# Mutating a minibinder against the response regulator ArlR

Target, response regulator ArlR: MRILLVEDEKNLAMEIKSFMEVEGDICDLSGSLREASENLAVNPYDFVLLDLGLPDGDGLDLLEEISDYQERTSVIILTARSEVDDRVKGLQLGADDYLAKPFSLVELKARMQAILRRKSGWNRDLISIGDFEMDLNNKSISYQKEEIALTKKEFTLLHFMVINKNRVLNRFQLAEHLWGDHLEDDYQSNYIDVHIKNIRKKLGQYAPTDWLETVRGLGYKIKA

Starting binder: SEEAAHKRAVEQYLRFAADIQRRIADGEITLEELLREVQALADDFRRRGFGSLADKIEQFVQRYRGIIAGMVEEGREYAAQ

Predicted structure:
Amino acid sequence: MRILLVEDEKNLAMEIKSFMEVEGDICDLSGSLREASENLAVNPYDFVLLDLGLPDGDGLDLLEEISDYQERTSVIILTARSEVDDRVKGLQLGADDYLAKPFSLVELKARMQAILRRKSGWNRDLISIGDFEMDLNNKSISYQKEEIALTKKEFTLLHFMVINKNRVLNRFQLAEHLWGDHLEDDYQSNYIDVHIKNIRKKLGQYAPTDWLETVRGLGYKIKA
Amino acid sequence: SEEAAHKRAVEQYLRFAADIQRRIADGEITLEELLREVQALADDFRRRGFGSLADKIEQFVQRYRGIIAGMVEEGREYAAQ
């Protein structure tokens, strides 16, 4: 995942960033609304972790920008313990969750994962897609109980697309999820289109894969 | 105000990015033209005092250059059909 952390307290910001990067995510830091607005305009994000107490304005103003720029971006408000009215206002303006300080990083990650599960509509370890079954525990896919060999990257890519079903994912979002901080190290082998082609070829030997759509000029979508 | 000018610069970038994406998909731009237009916009933002935005735009292109090149090639092949 690619995460934007909007937090002006440097020690907390670095702690969250380090935790997310150990988990394999990319975390960009913004210490101000102005910097956050620039990052949101230029880069794709799966999550925004938004502190309301920013030096250059009201952090709630970013919620409108996020809805304008980033269709799939989830928002968790991080803030000091505050009145119920502040929490309600943040959620009414489009935040997905609210997490009062102080919080553990494990709790933050669990809330992020809960949002992803809710938005995907999948609440089981076994997912049906087309004529295939994905097993999230075994990290495998099968047709009529016959296991089909996908590489780790192919399975990871397919899983990411399935949890974002019916939404167009651009090549930048897909590449960040697959490679993250290794994207520039192995450019020639990092083509999303190659992995999609391989998935279609491997699964297409068993059943149709027309649910894995190419949306020309925009990216890829799982039609479900 | 400076804040309003910065907001207009961000909106300008968003319109530019949308136009580039359309031109890529329709096969109406080469990689060389794209890189030149992005650099010209980044240079313009620097002259106007928006160097942080310019830096982020250049970093985006640097990070995703290979993906962008592939998208440009695909769009031009589609247009040639």
């Amino acid at each position: 995942m690619r995460i934007l952390l909007v937090e002006d307290e440097k020690n907390l910001a670095m702690e969250i960033k380090s935790f997310m990067e150990v988990e394999g995510d990319i975390c960009d830091l913004s210490g101000s609304l102005r910097e956050a607005s620039e990052n949101l305009a230029v880069n794709p994000y799966d999550f925004v972790l938004l502190d309301l107490g920013l030096p250059d304005g009201d952090g709630l103003d970013l919620l409108e920008e996020i809805s304008d720029y980033q269709e799939r971006t989830s928002v968790i408000i991080l803030t000091a313990r505050s009145e119920v009215d502040d929490r309600v206002k943040g959620l009414q303006l489009g935040a997905d969750d609210y997490l009062a300080k102080p919080f553990s990083l494990v709790e933050l990650k669990a809330r992020m994962q809960a949002i992803l599960r809710r938005k995907s509509g999948w609440n089981r370890d076994l997912i049906s897609i087309g004529d295939f079954e994905m097993d999230l525990n075994n990290k495998s896919i099968s047709y009529q109980k016959e296991e089909i060999a996908l590489t780790k990257k192919e399975f990871t890519l397919l899983h990411f697309m399935v949890i974002n079903k019916n939404r167009v994912l651009n090549r930048f979002q897909l590449a960040e999820h697959l490679w993250g901080d290794h994207l520039e190290d192995d450019y020639q082998s990092n083509y999303i289109d190659v992995h999609i082609k391989n998935i279609r070829k491997k699964l297409g030997q068993y059943a149709p894969t027309d649910w894995l759509e190419t949306v020309r000029g925009l990216g890829y979508k799982i039609k479900a | 105000s400076e804040e309003a000018a910065h907001k207009r610069a961000v909106e300008q970038y968003l319109r530019f990015a949308a136009d580039i994406q359309r031109r890529i998909a329709d096969g109406e731009i080469t990689l060389e033209e794209l890189l030149r237009e992005v650099q010209a916009l980044a240079d313009d933002f620097r002259r106007r005092g928006f160097g942080s935005l310019a830096d982020k735009i250049e970093q985006f292109v640097q990070r995703y250059r290979g993906i962008i090149a592939g998208m440009v090639e695909e769009g031009r092949e589609y247009a040639a059909q």

All structures and binding outcomes here were predicted computationally, and none was measured in an experiment.

## Round 1: Asp26 to Glu and Leu53 to Glu

Binder Asp26, in helix 1, formed a salt bridge with the target's Arg216, and Leu53, in helix 3, lay against the target's Glu38. Predicted binding deteriorated sharply after both became Glu. No reliable pose emerged. Charge repulsion near Glu38 was a plausible cause, although this round could not separate the mutations. The starting design remained the reference.

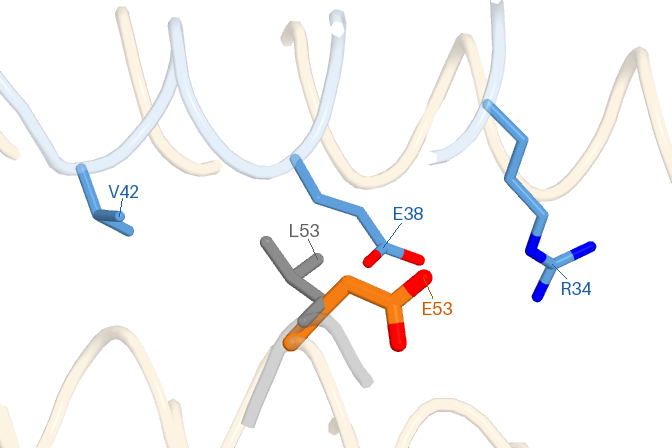
Leu53 to Glu near ArlR Arg34, Glu38 and Val42, with the old side chain gray, the new one orange and target residues blue. Here and below, any dashes link polar atoms that lie close in one sampled model; the text counts only contacts that most of the models share.

## Round 2: His6 to Tyr and Tyr78 to Glu

His6, in helix 1, touched ArlR Arg34 and Glu38 and hydrogen-bonded to the latter, while Tyr78, in helix 3, rested on ArlR Arg216. Calculations indicated that the pair strongly disfavored complex formation, and it was dropped. The binder could not be placed with confidence; either ring may have been needed.

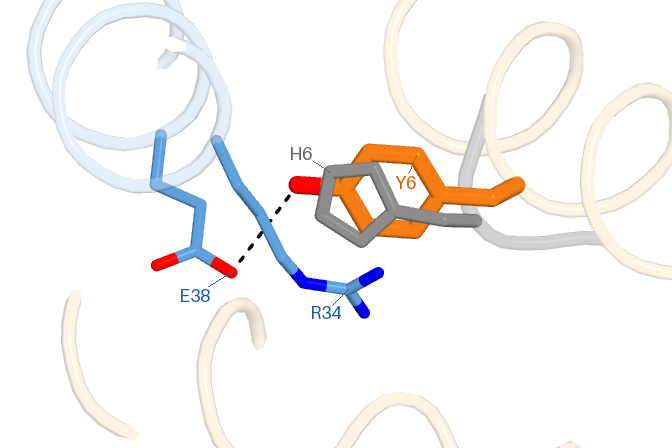
His6 to Tyr beside ArlR Arg34 and Glu38.

## Round 3: Met71 to Ala

Met71, in helix 3, packed against the target's Arg171 and Phe172. Taken on its own, shortening it appeared neutral for predicted binding, so the reference stood. Ala71 made no consistent target contact, while binder Ile67 gained one with ArlR Ala175. The methionine seemed dispensable.

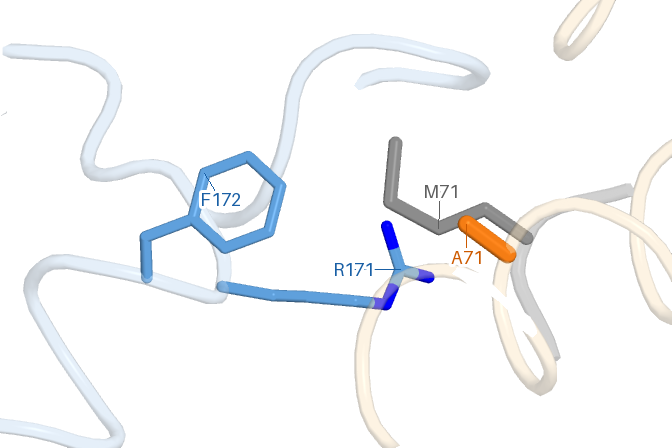
Met71 to Ala opposite ArlR Arg171 and Phe172.

## Round 4: Ala25 to Arg and Leu53 to Phe

Ala25, in helix 1, hydrogen-bonded through its backbone to ArlR Arg216, and Leu53 touched ArlR Glu38. Modelled binding moved neither up nor down appreciably, and neither mutation was kept. Arg25 preserved the bond and packed on the target's Arg216 and Gly217, but brought like charges together. Phe53 extended its reach to ArlR Ala41 and Val42. Extra packing and repulsion may have cancelled.

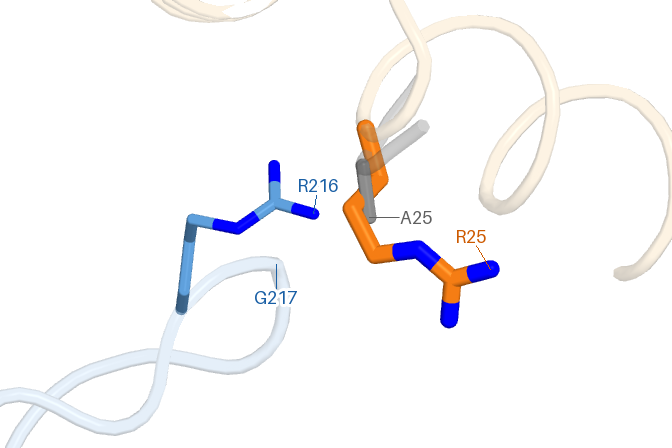
Ala25 to Arg beside ArlR Arg216 and Gly217.

## Round 5: Met71 to Phe

An aromatic ring replaced the methionine lying on ArlR Arg171 and Phe172. The predicted effect was inconsequential, and Met71 stayed. Phe71 touched the same residues. Together with the alanine variant, this suggested that side-chain size mattered little here.

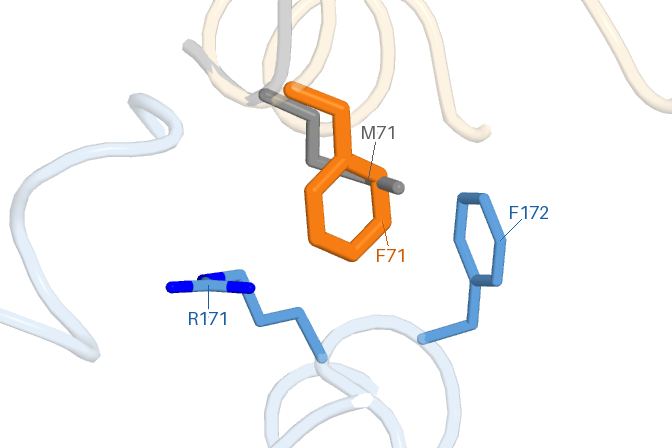
Met71 to Phe opposite ArlR Arg171 and Phe172.

## Round 6: Phe60 to Leu

Phe60, in helix 3, spanned the target's Val42 and Phe172. Predicted binding deteriorated with leucine, which was discarded. Leu60 retained Val42 but lost Phe172, probably because it was too short to bridge these hydrophobic residues.

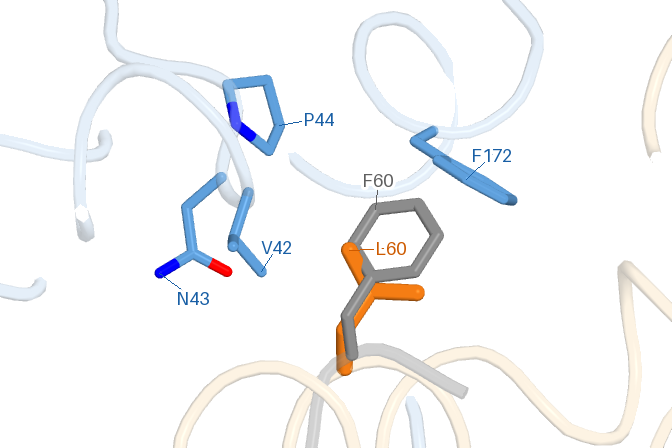
Phe60 to Leu among ArlR Val42, Asn43, Pro44 and Phe172.

## Round 7: Glu2 to Thr and His6 to Gln

In helix 1, binder Glu2 formed a salt bridge with ArlR Arg34, and His6 engaged both Arg34 and Glu38 of the target. The pair was calculated to disfavor the complex heavily and was not retained. No dependable pose was found. His6 had also been replaced in round 2, which hinted at its importance, but losing the Glu2 charge could equally have been responsible.

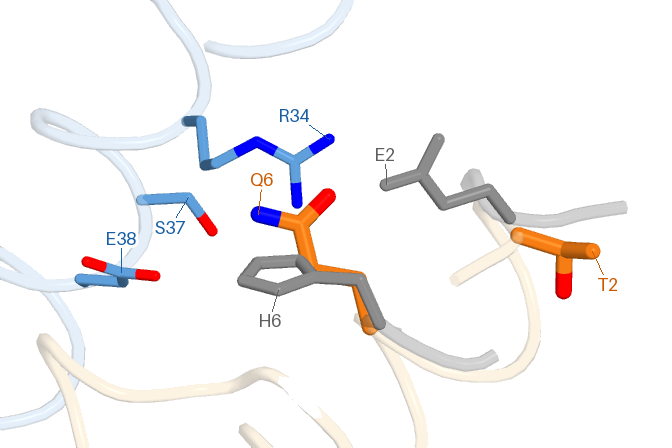
His6 to Gln and Glu2 to Thr near ArlR Arg34, Ser37 and Glu38.

## Round 8: Ser52 to Lys and Ile67 to Asp

In helix 3, Ser52 hydrogen-bonded to ArlR Glu38, and Ile67 covered ArlR Arg171 and Phe172. Together the mutations appeared to disfavor binding in the model, leaving the reference unchanged. Both new side chains only grazed the target. Binder Tyr64 gained ArlR Ala175, but binder Lys56 lost its salt bridge to Glu38, and binder Arg63 lost ArlR Gly180 and Leu183. Both the missing serine bond and a carboxylate in place of hydrophobic packing may have contributed.

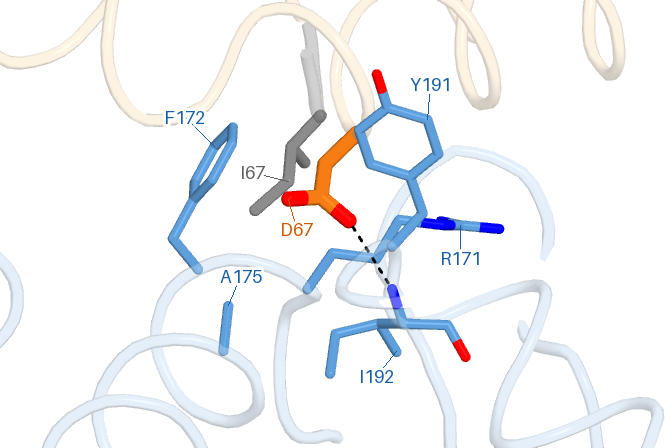
Ile67 to Asp near ArlR Arg171, Phe172, Ala175, Tyr191 and Ile192.

## Round 9: Leu53 to Glu

The leucine against ArlR Glu38 was now mutated alone. Modelled binding moved steeply downward, and Leu53 stayed. Glu53 formed a salt bridge with ArlR Arg34 but sat close to the like charge of Glu38. Helix 1 gained contacts with ArlR Tyr69 and Leu218, yet His6 lost Glu38 and Leu14 lost ArlR Ala41. Repulsion probably disturbed this patch, and this mutation alone could have accounted for round 1.

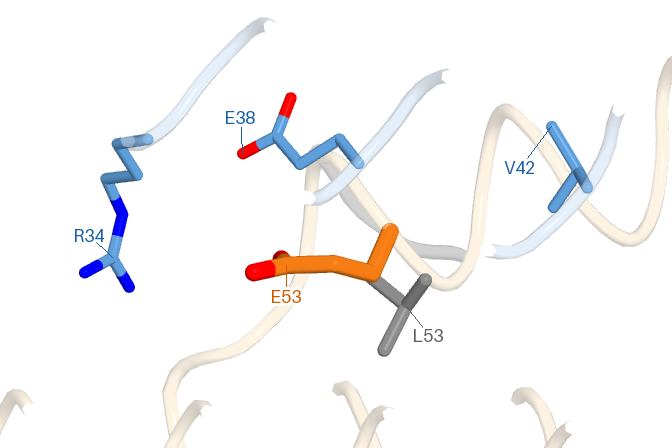
Leu53 to Glu beside ArlR Arg34, Glu38 and Val42.

## Round 10: Tyr13 to Trp and Tyr78 to Trp

Tyr13, in helix 1, lay on the target's Ala41 and Val42, and Tyr78 on its Arg216. The double mutation was predicted to be beneficial and became the reference. Both tryptophans kept those contacts, and Trp13 added a hydrogen bond to the backbone of Ala41. Indole offers a broad face and an NH donor, which may have suited these sites, though neither mutation was tested alone.

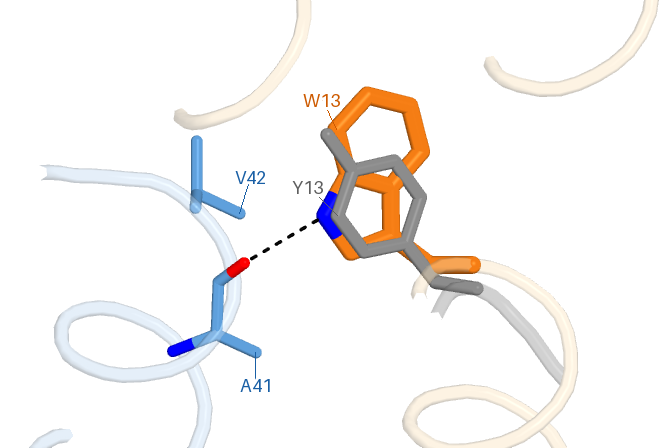
Tyr13 to Trp against ArlR Ala41 and Val42.

## Round 11: Phe50 to Tyr

Phe50, in a binder loop, only brushed ArlR Arg34. Predicted binding remained comparable with tyrosine, which was not adopted. Tyr50 was just as peripheral, so its hydroxyl apparently found no useful partner.

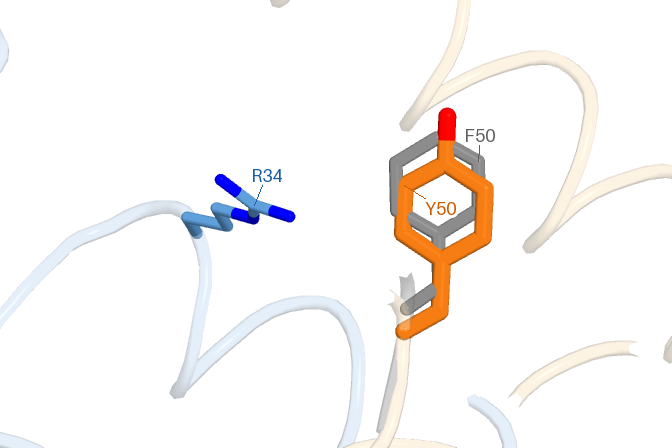
Phe50 to Tyr near ArlR Arg34.

## Round 12: Ile67 to Gln

In the current reference, Ile67 touched ArlR Arg171, Phe172 and Ser189. Calculations indicated that glutamine disfavored complex formation, so isoleucine stayed. Gln67 packed on the target's Phe172, Ala175 and Tyr191 and hydrogen-bonded to its backbone at Asn190 and Ile192. The backbone of binder Gly70 also bonded to Tyr191. These polar gains apparently did not repay the loss of a hydrophobic side chain against Arg171 and Phe172, consistent with the aspartate variant.

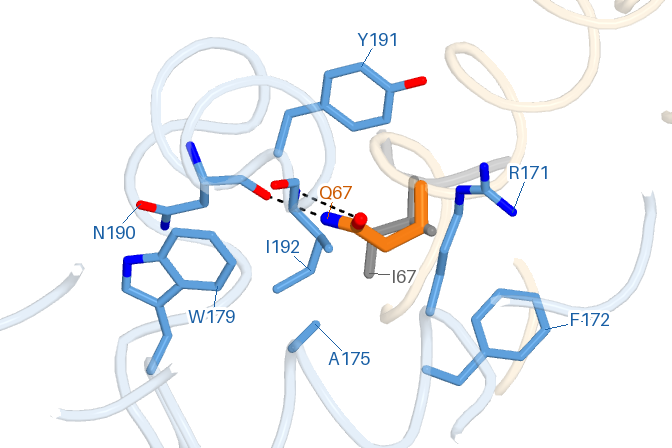
Ile67 to Gln among ArlR Arg171, Phe172, Ala175, Trp179, Asn190, Tyr191 and Ile192.

## Round 13: Leu14 to Met and Tyr64 to His

Leu14, in helix 1, touched ArlR Ala41 and Tyr69. Tyr64, in helix 3, hydrogen-bonded to ArlR Arg2 and Glu176 and packed on Pro44, Phe172, Glu176 and Leu183 of the target. The pair appeared to favor binding in the model and was carried forward. Met14 kept the leucine's partners. His64 retained only Phe172 and Glu176, including the hydrogen bond, while binder Arg63 gained packing on Glu176. The contacts did not readily explain the gain or assign it to either mutation.

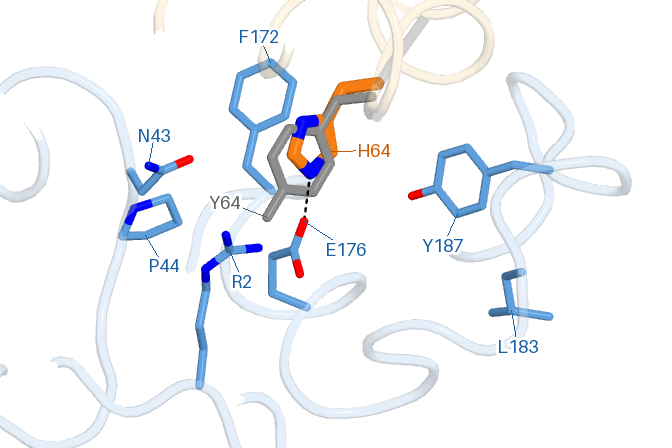
Tyr64 to His near ArlR Arg2, Asn43, Pro44, Phe172, Glu176, Leu183 and Tyr187.

## Round 14: Trp13 to Asp and Leu53 to Val

Trp13 covered ArlR Ala41 and Val42 and bonded to the Ala41 backbone, while Leu53 touched ArlR Glu38. Modelled binding fell far below the reference, and both mutations were dropped. No trustworthy pose remained. Aspartate could supply neither the indole's nonpolar face nor its donor, but the shorter, less helix-friendly valine may have shared the blame.

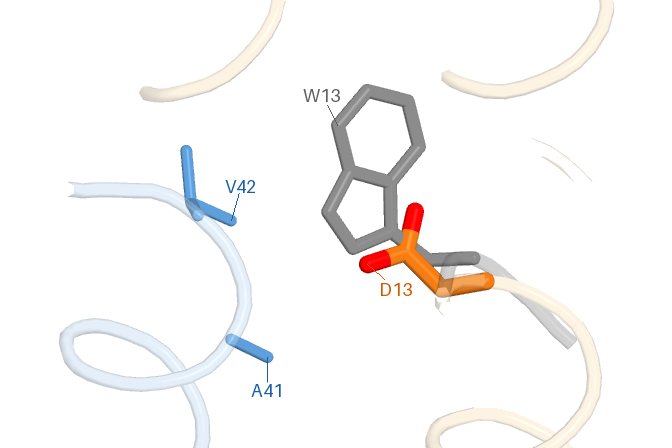
Trp13 to Asp near ArlR Ala41 and Val42, with the variant superimposed on the reference's pose.

## Round 15: Met14 to Arg

Met14 lay against the target's Ala41 and Tyr69. Arginine was predicted to be beneficial, and this variant became the reference. Arg14 kept both contacts and added a salt bridge to ArlR Glu65, while binder Ala25 gained contact with ArlR Gly217. Its aliphatic stem probably preserved the packing while its charged tip reached the acid.

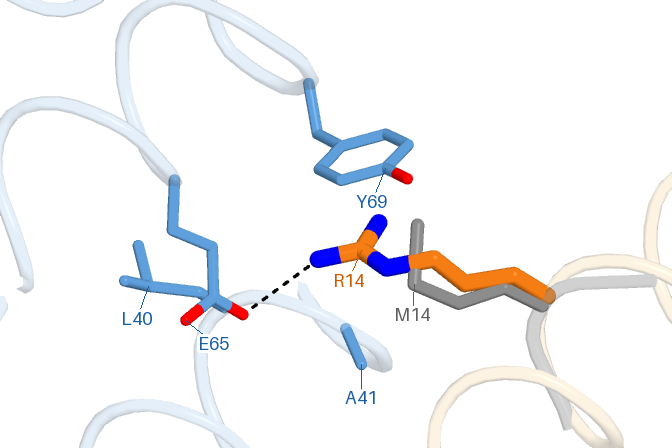
Met14 to Arg among ArlR Leu40, Ala41, Glu65 and Tyr69.

## Round 16: Phe60 to Trp and Ile67 to Val

Phe60 bridged ArlR Val42 and Phe172, and Ile67 lay on ArlR Arg171 and Phe172. Predicted binding deteriorated greatly, and the reference was kept. Both new residues held their predecessors' partners; Trp60 added a hydrogen bond to the Val42 backbone, and Val67 reached ArlR Tyr187. Binder Lys56 lost its packing on Val42. Crowding by the larger ring or looser packing by valine was possible, but the contacts did not explain so large a drop.

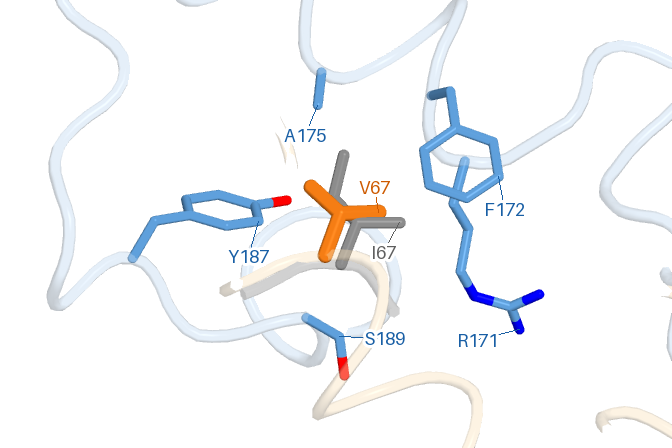
Ile67 to Val near ArlR Arg171, Phe172, Ala175, Tyr187 and Ser189.

## The resulting design

The best design came from round 15 and differed from the start at Trp13, Arg14, His64 and Trp78. Its predicted binding was far better, with a confidently modelled interface.

Final binder: SEEAAHKRAVEQWRRFAADIQRRIADGEITLEELLREVQALADDFRRRGFGSLADKIEQFVQRHRGIIAGMVEEGREWAAQ

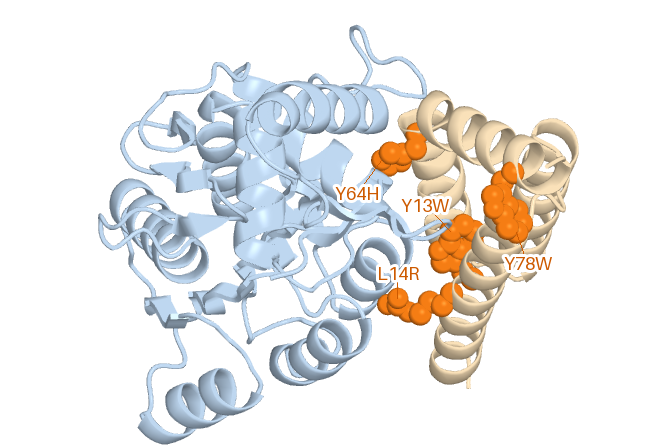
The final complex, with ArlR pale blue, the binder pale orange and side chains that differ from the start as orange spheres.

## What the predictions favored against ArlR

Around the target's Ala41 and Val42, the predictions favored a large aromatic at binder position 13 and an arginine at 14 that reached ArlR Glu65. Around ArlR Phe172, they favored Phe60 over leucine and Ile67 over a polar residue; combining Trp60 with Val67 fared badly. His64, bonded to ArlR Glu176, and Trp78, against ArlR Arg216, each arrived with another mutation, so their individual value remained uncertain.

Near the target's Arg34 and Glu38, the predictions favored leaving binder Glu2, His6 and Ser52 in place, although each was only changed in a pair, and keeping position 53 hydrophobic. Positions 50 and 71 tolerated the mutations tried without any gain. The clearest things to avoid were an acid next to ArlR Glu38 and trading hydrophobic packing near ArlR Phe172 for additional hydrogen bonds.